The target is a lytic transglycosylase domain-containing protein from Paenibacillaceae.

Target sequence: MWNSIGKLTSPGGSGAYKNYYKATKDAKANPRNYSVASSAVASALQQKGLPQSWLQPTLELVARESSFNPNAKNPKSTARGLFQFLDGTRKSYGGNSVNWNDPAQQALAGVQYIKDRYGTPEKALAFWDKNKWY

Starting minibinder sequence: SEELRRSAASIMRFLFEELEERSGGSKGELSEAMLRAVEFVRRGEYSEAERVAEEMGRRFLVSIDPAYRAAMYFAELSEEEVRRILEEASQ

Modelled complex:
């Protein structure tokens, strides 16, 4: 009786990653970094012929990884940039032919990585929400 | 912690699936490489641990970033827990 009333109205389906809670928080905390990251990702999607609907879920991943900081570094690894790629992954995504200090070039590699590994950024977010890593 | 254990287990299942799909390599050999990476992380030798993860990528065609993340998570777990997770995920 009372158990069935609350269960059906609970959020729990495919909508969890649509909140984009980290991107919302980080955009308020640092609008300049958000503006740069958003422009970089939008441009990368267009250049790769990928849907603009990927923008918000990709930005949520970026927020979770780097808080939109294109210069983010991890003290216990070679992870750097918006997507926190390790050196080995950067080598697979252009290596020294990519300017890894340039947010636009980071985003080109980042959206390609998401496509290659997960198919879509929504699938990558769903994976993260379930597994707490991506 | 339990969350850390579950995350590491999730990564290892993912890596073993990649191994089977992409190279068909030995699960035992991937596990041994992971244990080497974990030992480097425990000693704070992060560059060496990343090199092992890169080697896993080349040898077994697994994703490098998840492999390194698994080593980082495993370094916070006991050796007994790590070996159990590796065994269970390989099933």
């Amino acid at each position: 009786m009372w158990n069935s009333i609350g269960k059906l109205t609970s959020p729990g389906g495919s909508g969890a990653y649509k909140n984009y809670y980290k991107a919302t928080k980080d955009a308020k905390a640092n609008p300049r970094n958000y503006s740069v990251a958003s422009s970089a990702v939008a441009s990368a999607l267009q250049q790769k012929g990928l849907p603009q609907s990927w923008l918000q879920p990709t930005l949520e991943l970026v927020a979770r990884e780097s808080s939109f900081n294109p210069n983010a570094k991890n003290p216990k690894s070679t992870a750097r940039g918006l997507f926190q790629f390790l050196d080995g992954t950067r080598k697979s995504y252009g290596g020294n032919s990519v300017n890894w200090n340039d947010p636009a070039q980071q985003a080109l590699a980042g959206v390609q990585y998401i496509k290659d590994r997960y198919g879509t950024p929504e699938k990558a977010l769903a994976f993260w929400d379930k597994n707490k890593w991506y | 912690s339990e969350e850390l254990r579950r995350s590491a287990a999730s990564i290892m299942r993912f890596l073993f699936e990649e191994l089977e799909e992409r190279s068909g390599g030995s699960k035992g050999e991937l596990s041994e490489a992971m244990l080497r990476a974990v030992e480097f992380v425990r000693r704070g030798e992060y560059s060496e641990a990343e090199r092992v993860a890169e080697e896993m990528g080349r040898r077994f065609l697994v994703s490098i970033d998840p492999a390194y993340r698994a080593a980082m998570y495993f370094a916070e777990l006991s050796e007994e827990e790590v070996r159990r997770i590796l065994e269970e995920a390989s099933q």

All structures and binding changes described here are computed from modelled interfaces, not measured.

## Trial 1: Positions 54, 66 and 68

With E54→P + P66→K + Y68→F, predicted affinity decreases, so the starting design remains the parent sequence on which mutations are made. In it, the binder's E54 and Y68 hydrogen-bond to the target backbone at G88 and K76 respectively, while P66 rests against the target's W133. The variant cannot be placed reliably on the target. Proline may disturb helix 3, lysine adds a charge beside an aromatic ring, and phenylalanine lacks tyrosine's hydroxyl, but these effects cannot be separated.

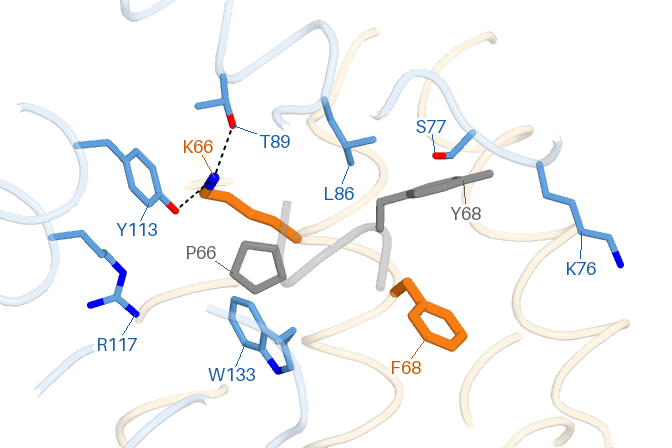
Y68→F and P66→K near the target's K76, L86 and W133, with old side chains gray, new ones orange and target residues blue. Throughout, dashed lines are the polar contacts of just the one model drawn; the text goes by what most predictions agree on, which may be fewer bonds.

## Trial 2: Positions 3, 11, 50 and 72

E3→R + I11→Y + E50→L + M72→R is expected to give a weaker binder. In the parent sequence, E3 grazes the target's K132, I11 touches W133, E50 hydrogen-bonds to T78, and M72 lies against K76. No dependable binding arrangement emerges for the variant. Leucine cannot make glutamate's hydrogen bonds, and both arginines replace residues near target lysines, so there are several possible causes.

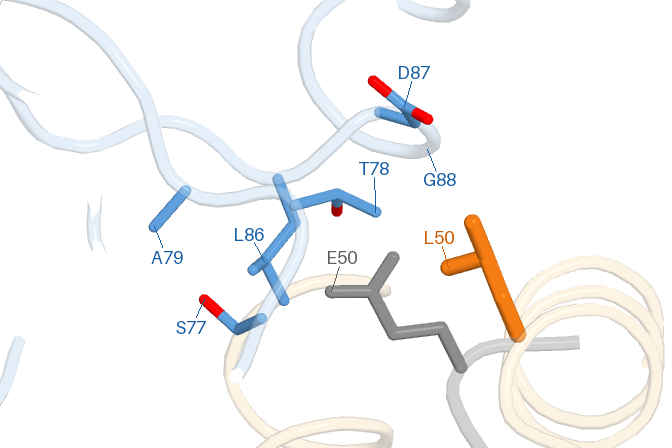
E50→L beside the target's S77, T78 and L86.

## Trial 3: Position 50

E50→K on its own decreases predicted affinity. The binder's E50, in helix 3, sits against the target's S77 and T78 and hydrogen-bonds to both the backbone and side chain of T78. With lysine, the modelled complex becomes uncertain. A carboxylate accepts hydrogen bonds whereas lysine's charged amine donates them, which suggests that this target loop needs an acceptor.

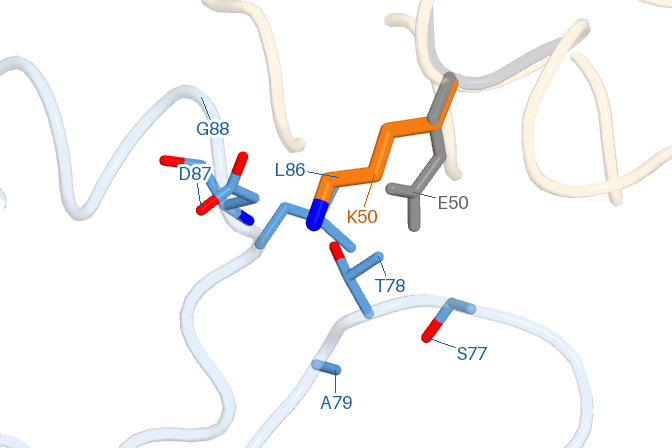
E50→K, laid onto the earlier design's pose, near the target's S77 and T78.

## Trial 4: Positions 11, 46, 50 and 69

For I11→M + Y46→E + E50→M + R69→V, the prediction is a weaker binder, with no clear position on the target. In the parent sequence, I11 contacts the target's W133, Y46 contacts K76, and R69 forms a salt bridge with the target's E65. Valine cannot make that bridge, and methionine is a poor substitute for E50 at the target's T78. Either loss could matter, as could the other mutations.

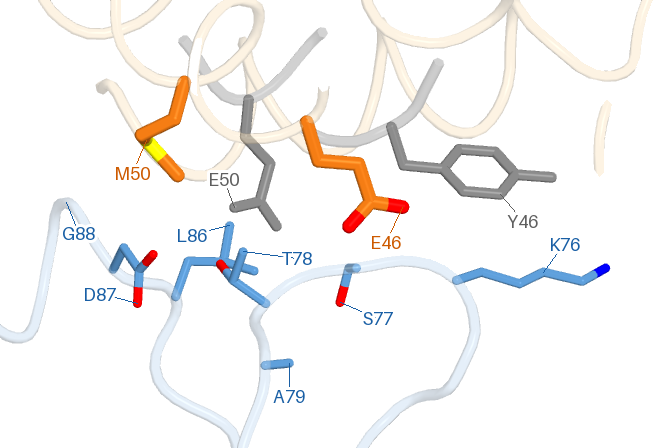
E50→M and Y46→E near the target's K76, S77 and T78.

## Trial 5: Position 50

Predicted affinity decreases with E50→R, and again the binder's placement is unresolved. Arginine is rich in hydrogen-bond donors but cannot stand in for a carboxylate at the target's T78. Every replacement tried here, whether positive or hydrophobic, removes that acceptor, although only lysine and arginine are tested alone. The parent sequence keeps E50.

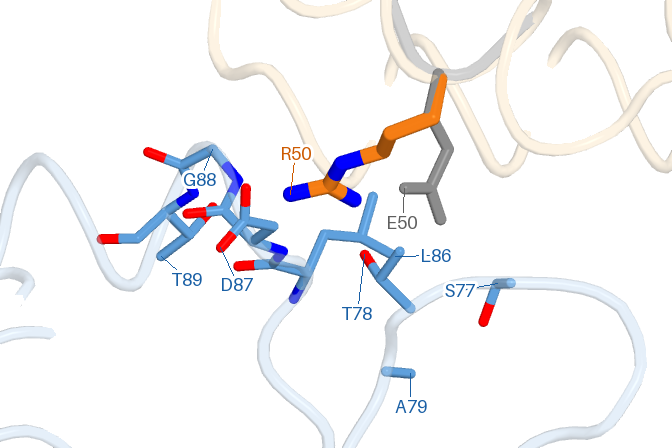
E50→R, laid onto the earlier design's pose, near the target's S77, T78 and D87.

## Trial 6: Position 14

F14→L is expected to make a weaker binder. The binder's F14 projects from helix 1 against the target's R117, F127 and W133, and the leucine variant has no trustworthy modelled interface. Leucine is still hydrophobic, but it is shorter and lacks a flat face, so it may span this patch less well.

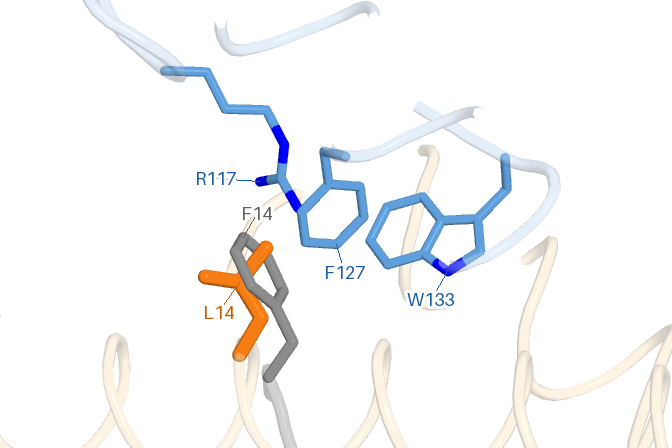
F14→L among the target's R117, F127 and W133.

## Trial 7: Positions 14, 63 and 73

With F14→R + S63→D + Y73→R, predicted affinity increases, and the variant becomes the parent sequence. The binder's R14 touches the target's R117, Y118 and F127 and hydrogen-bonds to the R117 backbone, despite the neighboring positive charges. Arginine offers length and a flat end group, which may explain why it is accommodated where leucine is not.

In the binder's loop before helix 4, S63 only brushes the target's R117, whereas D63 forms a salt bridge with it. At position 73, a faint contact with the target's K132 becomes a hydrogen bond to its backbone. The binder's S10 loses a hydrogen bond to W133. The gain belongs to the three mutations together.

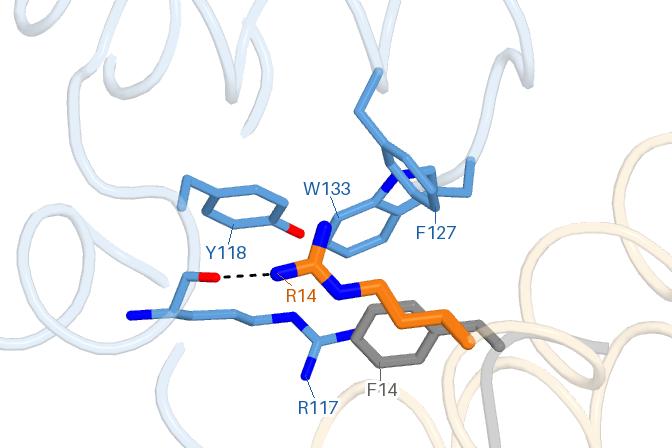
F14→R among the target's R117, Y118, F127 and W133.

## Trial 8: Position 69

R69→L decreases predicted affinity and is not kept. Leucine in helix 4 preserves contact with the target's W133 but gives up the salt bridge to the target's E65. Elsewhere, the binder's R14 trades contact with R117 and Y118 for W133, P66 loses touch with R117, and S10 regains its bond to W133. These shifts suggest that the salt bridge helps position the binder.

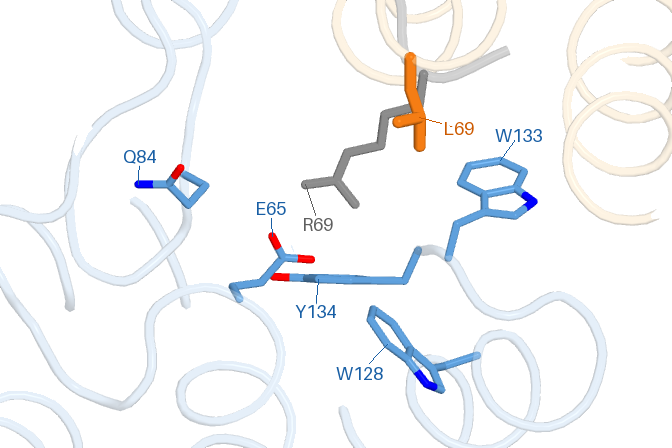
R69→L near the target's E65, W128 and W133.

## Trial 9: Position 61

L61→G yields what is expected to be a stronger binder, and it is carried forward. Neither residue at this loop position makes steady contact with the target. However, the binder's nearby D63 now touches and hydrogen-bonds to the target's Y113, while S7 loses a bond to the N131 backbone. Glycine allows backbone angles that other residues disfavor, so it may let the loop present D63 more effectively.

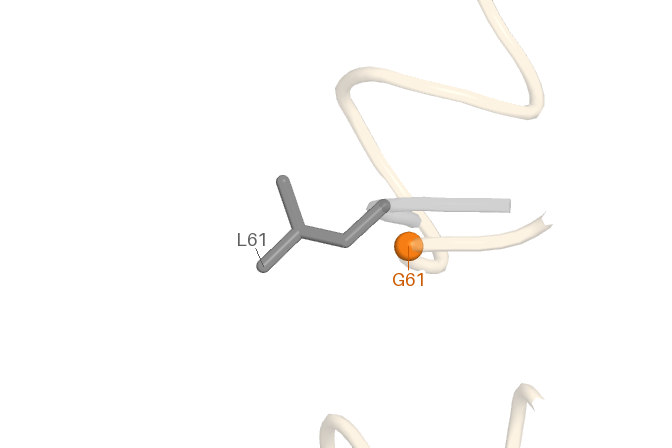
L61→G, with no target residue close enough to be drawn.

## Trial 10: Position 63

After D63→E, predicted affinity decreases sharply, and the parent sequence stays unchanged. The binder's D63 both hydrogen-bonds to the target's Y113 and forms a salt bridge with R117. Glutamate carries the same charge one methylene farther out, yet no reliable complex is modelled. The site appears to depend on exactly where the carboxylate sits.

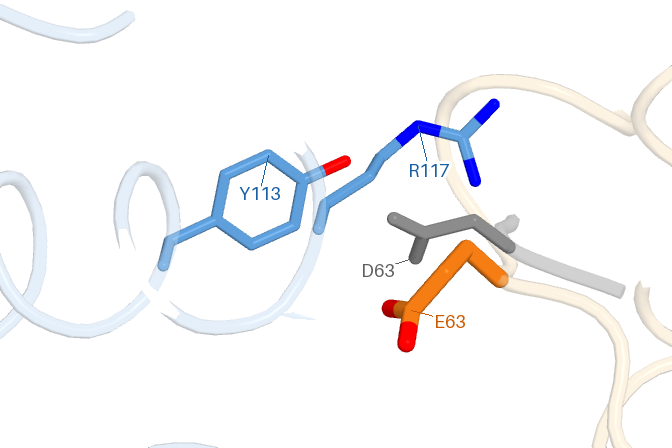
D63→E beside the target's Y113 and R117.

## Trial 11: Positions 10, 54, 69 and 72

S10→Y + E54→T + R69→K + M72→E is expected to be a much weaker binder, and its placement is uncertain. In the parent sequence, S10 skims the target's F127, K130 and N131, E54 meets G88, and M72 meets K76. The binder's R69 pairs with the target's E65 and now lies against W128. Tyrosine may be too bulky at position 10, and lysine lacks arginine's flat, forked end, but no single mutation can be blamed.

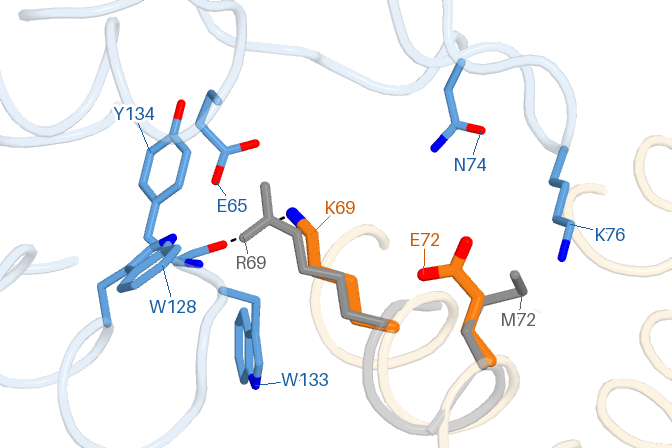
R69→K and M72→E near the target's E65, K76 and W128.

## Trial 12: Positions 10, 46, 65 and 66

The combination S10→T + Y46→E + D65→E + P66→S causes a large decrease in predicted affinity. The binder's T10 and S66 make only glancing contacts, like the residues they replace, and E46 still touches the target's K76. The binder's E65 retains aspartate's hydrogen bonds to the target's L86 backbone and T89, and also reaches F85 and Y113. Elsewhere, R14 loses its bond to the target's R117 backbone and M72 leaves K76. These losses may contribute, but the contacts do not clearly account for so large a decrease.

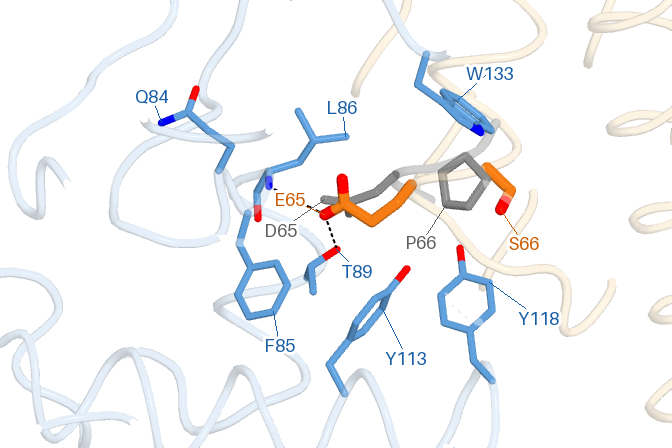
D65→E and P66→S near the target's F85, L86, T89, Y113 and W133.

## Trial 13: Position 73

R73→K is predicted to give a far weaker binder. At this stage the binder's R73, in helix 4, only grazes the target's N131, and lysine does the same, so local contacts do not explain the result. The binder's D63 does lose its hydrogen bond and contact with the target's Y113, hinting at a wider shift in the interface. Arginine stays in the parent sequence.

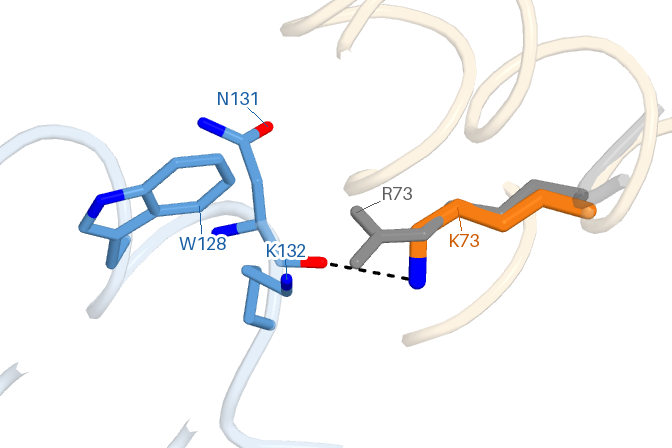
R73→K near the target's W128, N131 and K132.

## Trial 14: Position 66

With P66→L, predicted affinity increases greatly, making this the new parent sequence. Proline, near the start of the binder's helix 4, has only a slight contact with the target's Y113. Leucine extends to the target's F127 and W128. Burying a larger nonpolar side chain against these rings is a plausible source of the gain. The polar lysine and serine tried here are less suited to that role, though both came with other mutations.

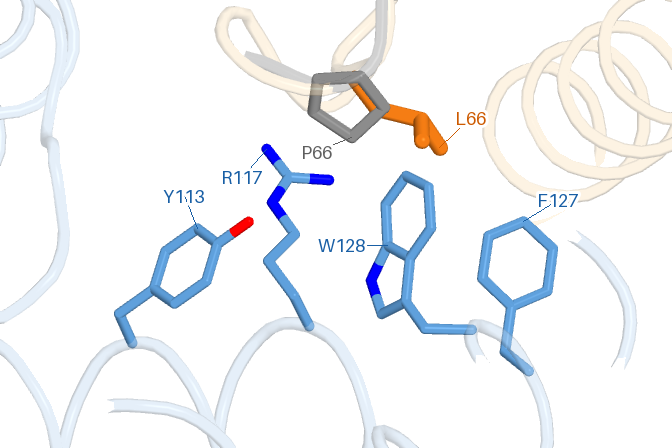
P66→L near the target's Y113, F127 and W128.

## Trial 15: Position 65

D65→E leaves predicted affinity essentially unchanged, so aspartate stays. The binder's D65 touches the target's L86 and hydrogen-bonds to T89. Glutamate keeps both interactions, adds a bond to the L86 backbone and reaches F85 and Y113. The extra contacts may be offset by the cost of burying a charge or restraining a longer side chain. This mutation alone is therefore unlikely to explain trial 12.

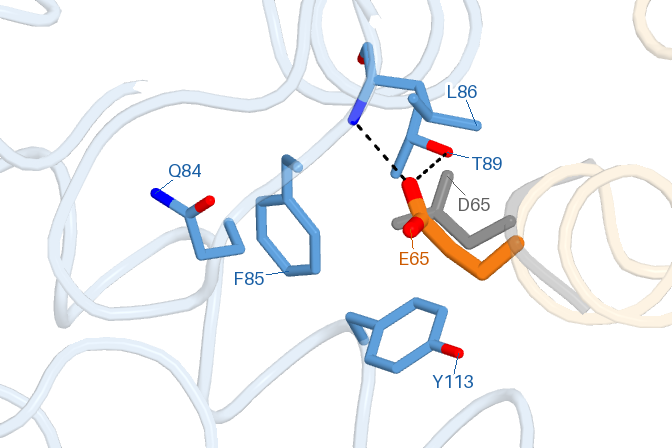
D65→E among the target's F85, L86, T89 and Y113.

## Trial 16: Position 69

The R69→P variant is expected to be a weaker binder and is set aside. Arginine's salt bridge to the target's E65 and its contact with W128 give way to a faint touch on Y134. The binder's I64 and D65 gain interactions with the target's L86, evidently not enough to compensate. Proline may also strain helix 4, but the similar outcome with leucine points to losing arginine as the shared cause.

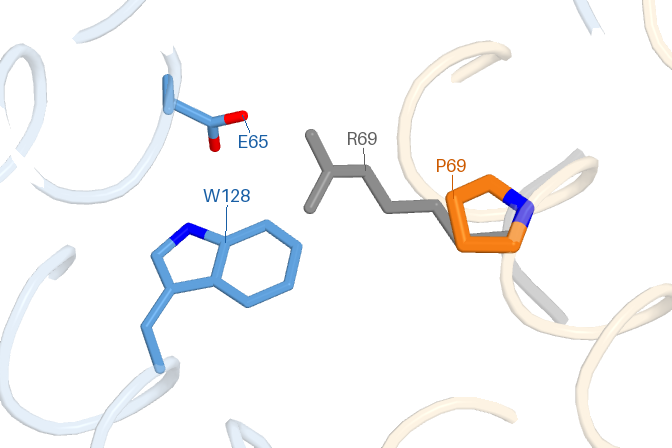
R69→P near the target's E65 and W128.

## Trial 17: Positions 10, 19, 65 and 76

S10→N + L19→Q + D65→N + E76→F increases predicted affinity, and all four mutations are kept. The binder's N10 preserves serine's hydrogen bond to the target's N131 and fits more closely against it. Position 19 has no steady target contact before or after. The binder's N65 keeps the bond to T89 and adds bonds to the target backbone at Q84 and L86, plausibly because an amide can donate as well as accept. The binder's F76 replaces a charged side chain with a ring against the target's W133. Meanwhile L66 loses contact with F127. No variant isolates which mutation helps.

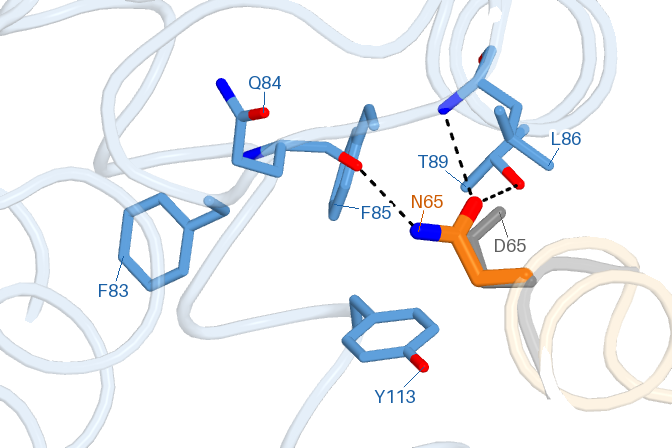
D65→N among the target's Q84, L86 and T89.

## What the predictions favor

The best design is the one from trial 17, which has a confidently modelled interface and is expected to be a much stronger binder than the starting design.

Final sequence: SEELRRSAANIMRRLFEEQEERSGGSKGELSEAMLRAVEFVRRGEYSEAERVAEEMGRRFGVDINLAYRAAMRFAFLSEEEVRRILEEASQ

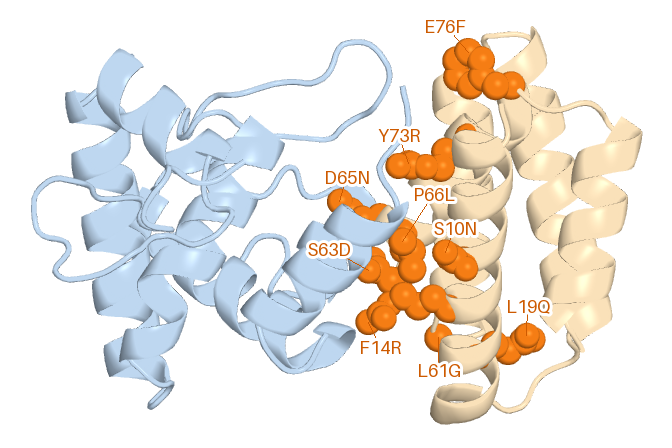
The final complex, with the target pale blue, the binder pale orange and side chains that differ from the start as orange spheres.

The predictions favor nonpolar side chains against the target's aromatic patch of F127, W128 and W133. The clearest evidence is for leucine at binder position 66, while I11 and F76 also contact this patch. At position 14, a long side chain with a flat group appears to suit the surface around the target's R117 and F127 better than leucine does.

The favored polar contacts are specific. Binder position 50 needs an acceptor such as glutamate for the target's T78, and position 69 needs arginine for the target's E65 and W128. Position 63 calls for a short aspartate beside the target's Y113 and R117, with glycine at 61 apparently helping the loop. Position 65 is more tolerant, accommodating aspartate, glutamate or asparagine at the target's L86 and T89.

The predictions argue against a positive charge at binder position 50 and against leucine or proline at 69. They also warn against assuming that equal charge means an equivalent residue: glutamate for D63 and lysine for R73 each bring a large decrease in predicted affinity.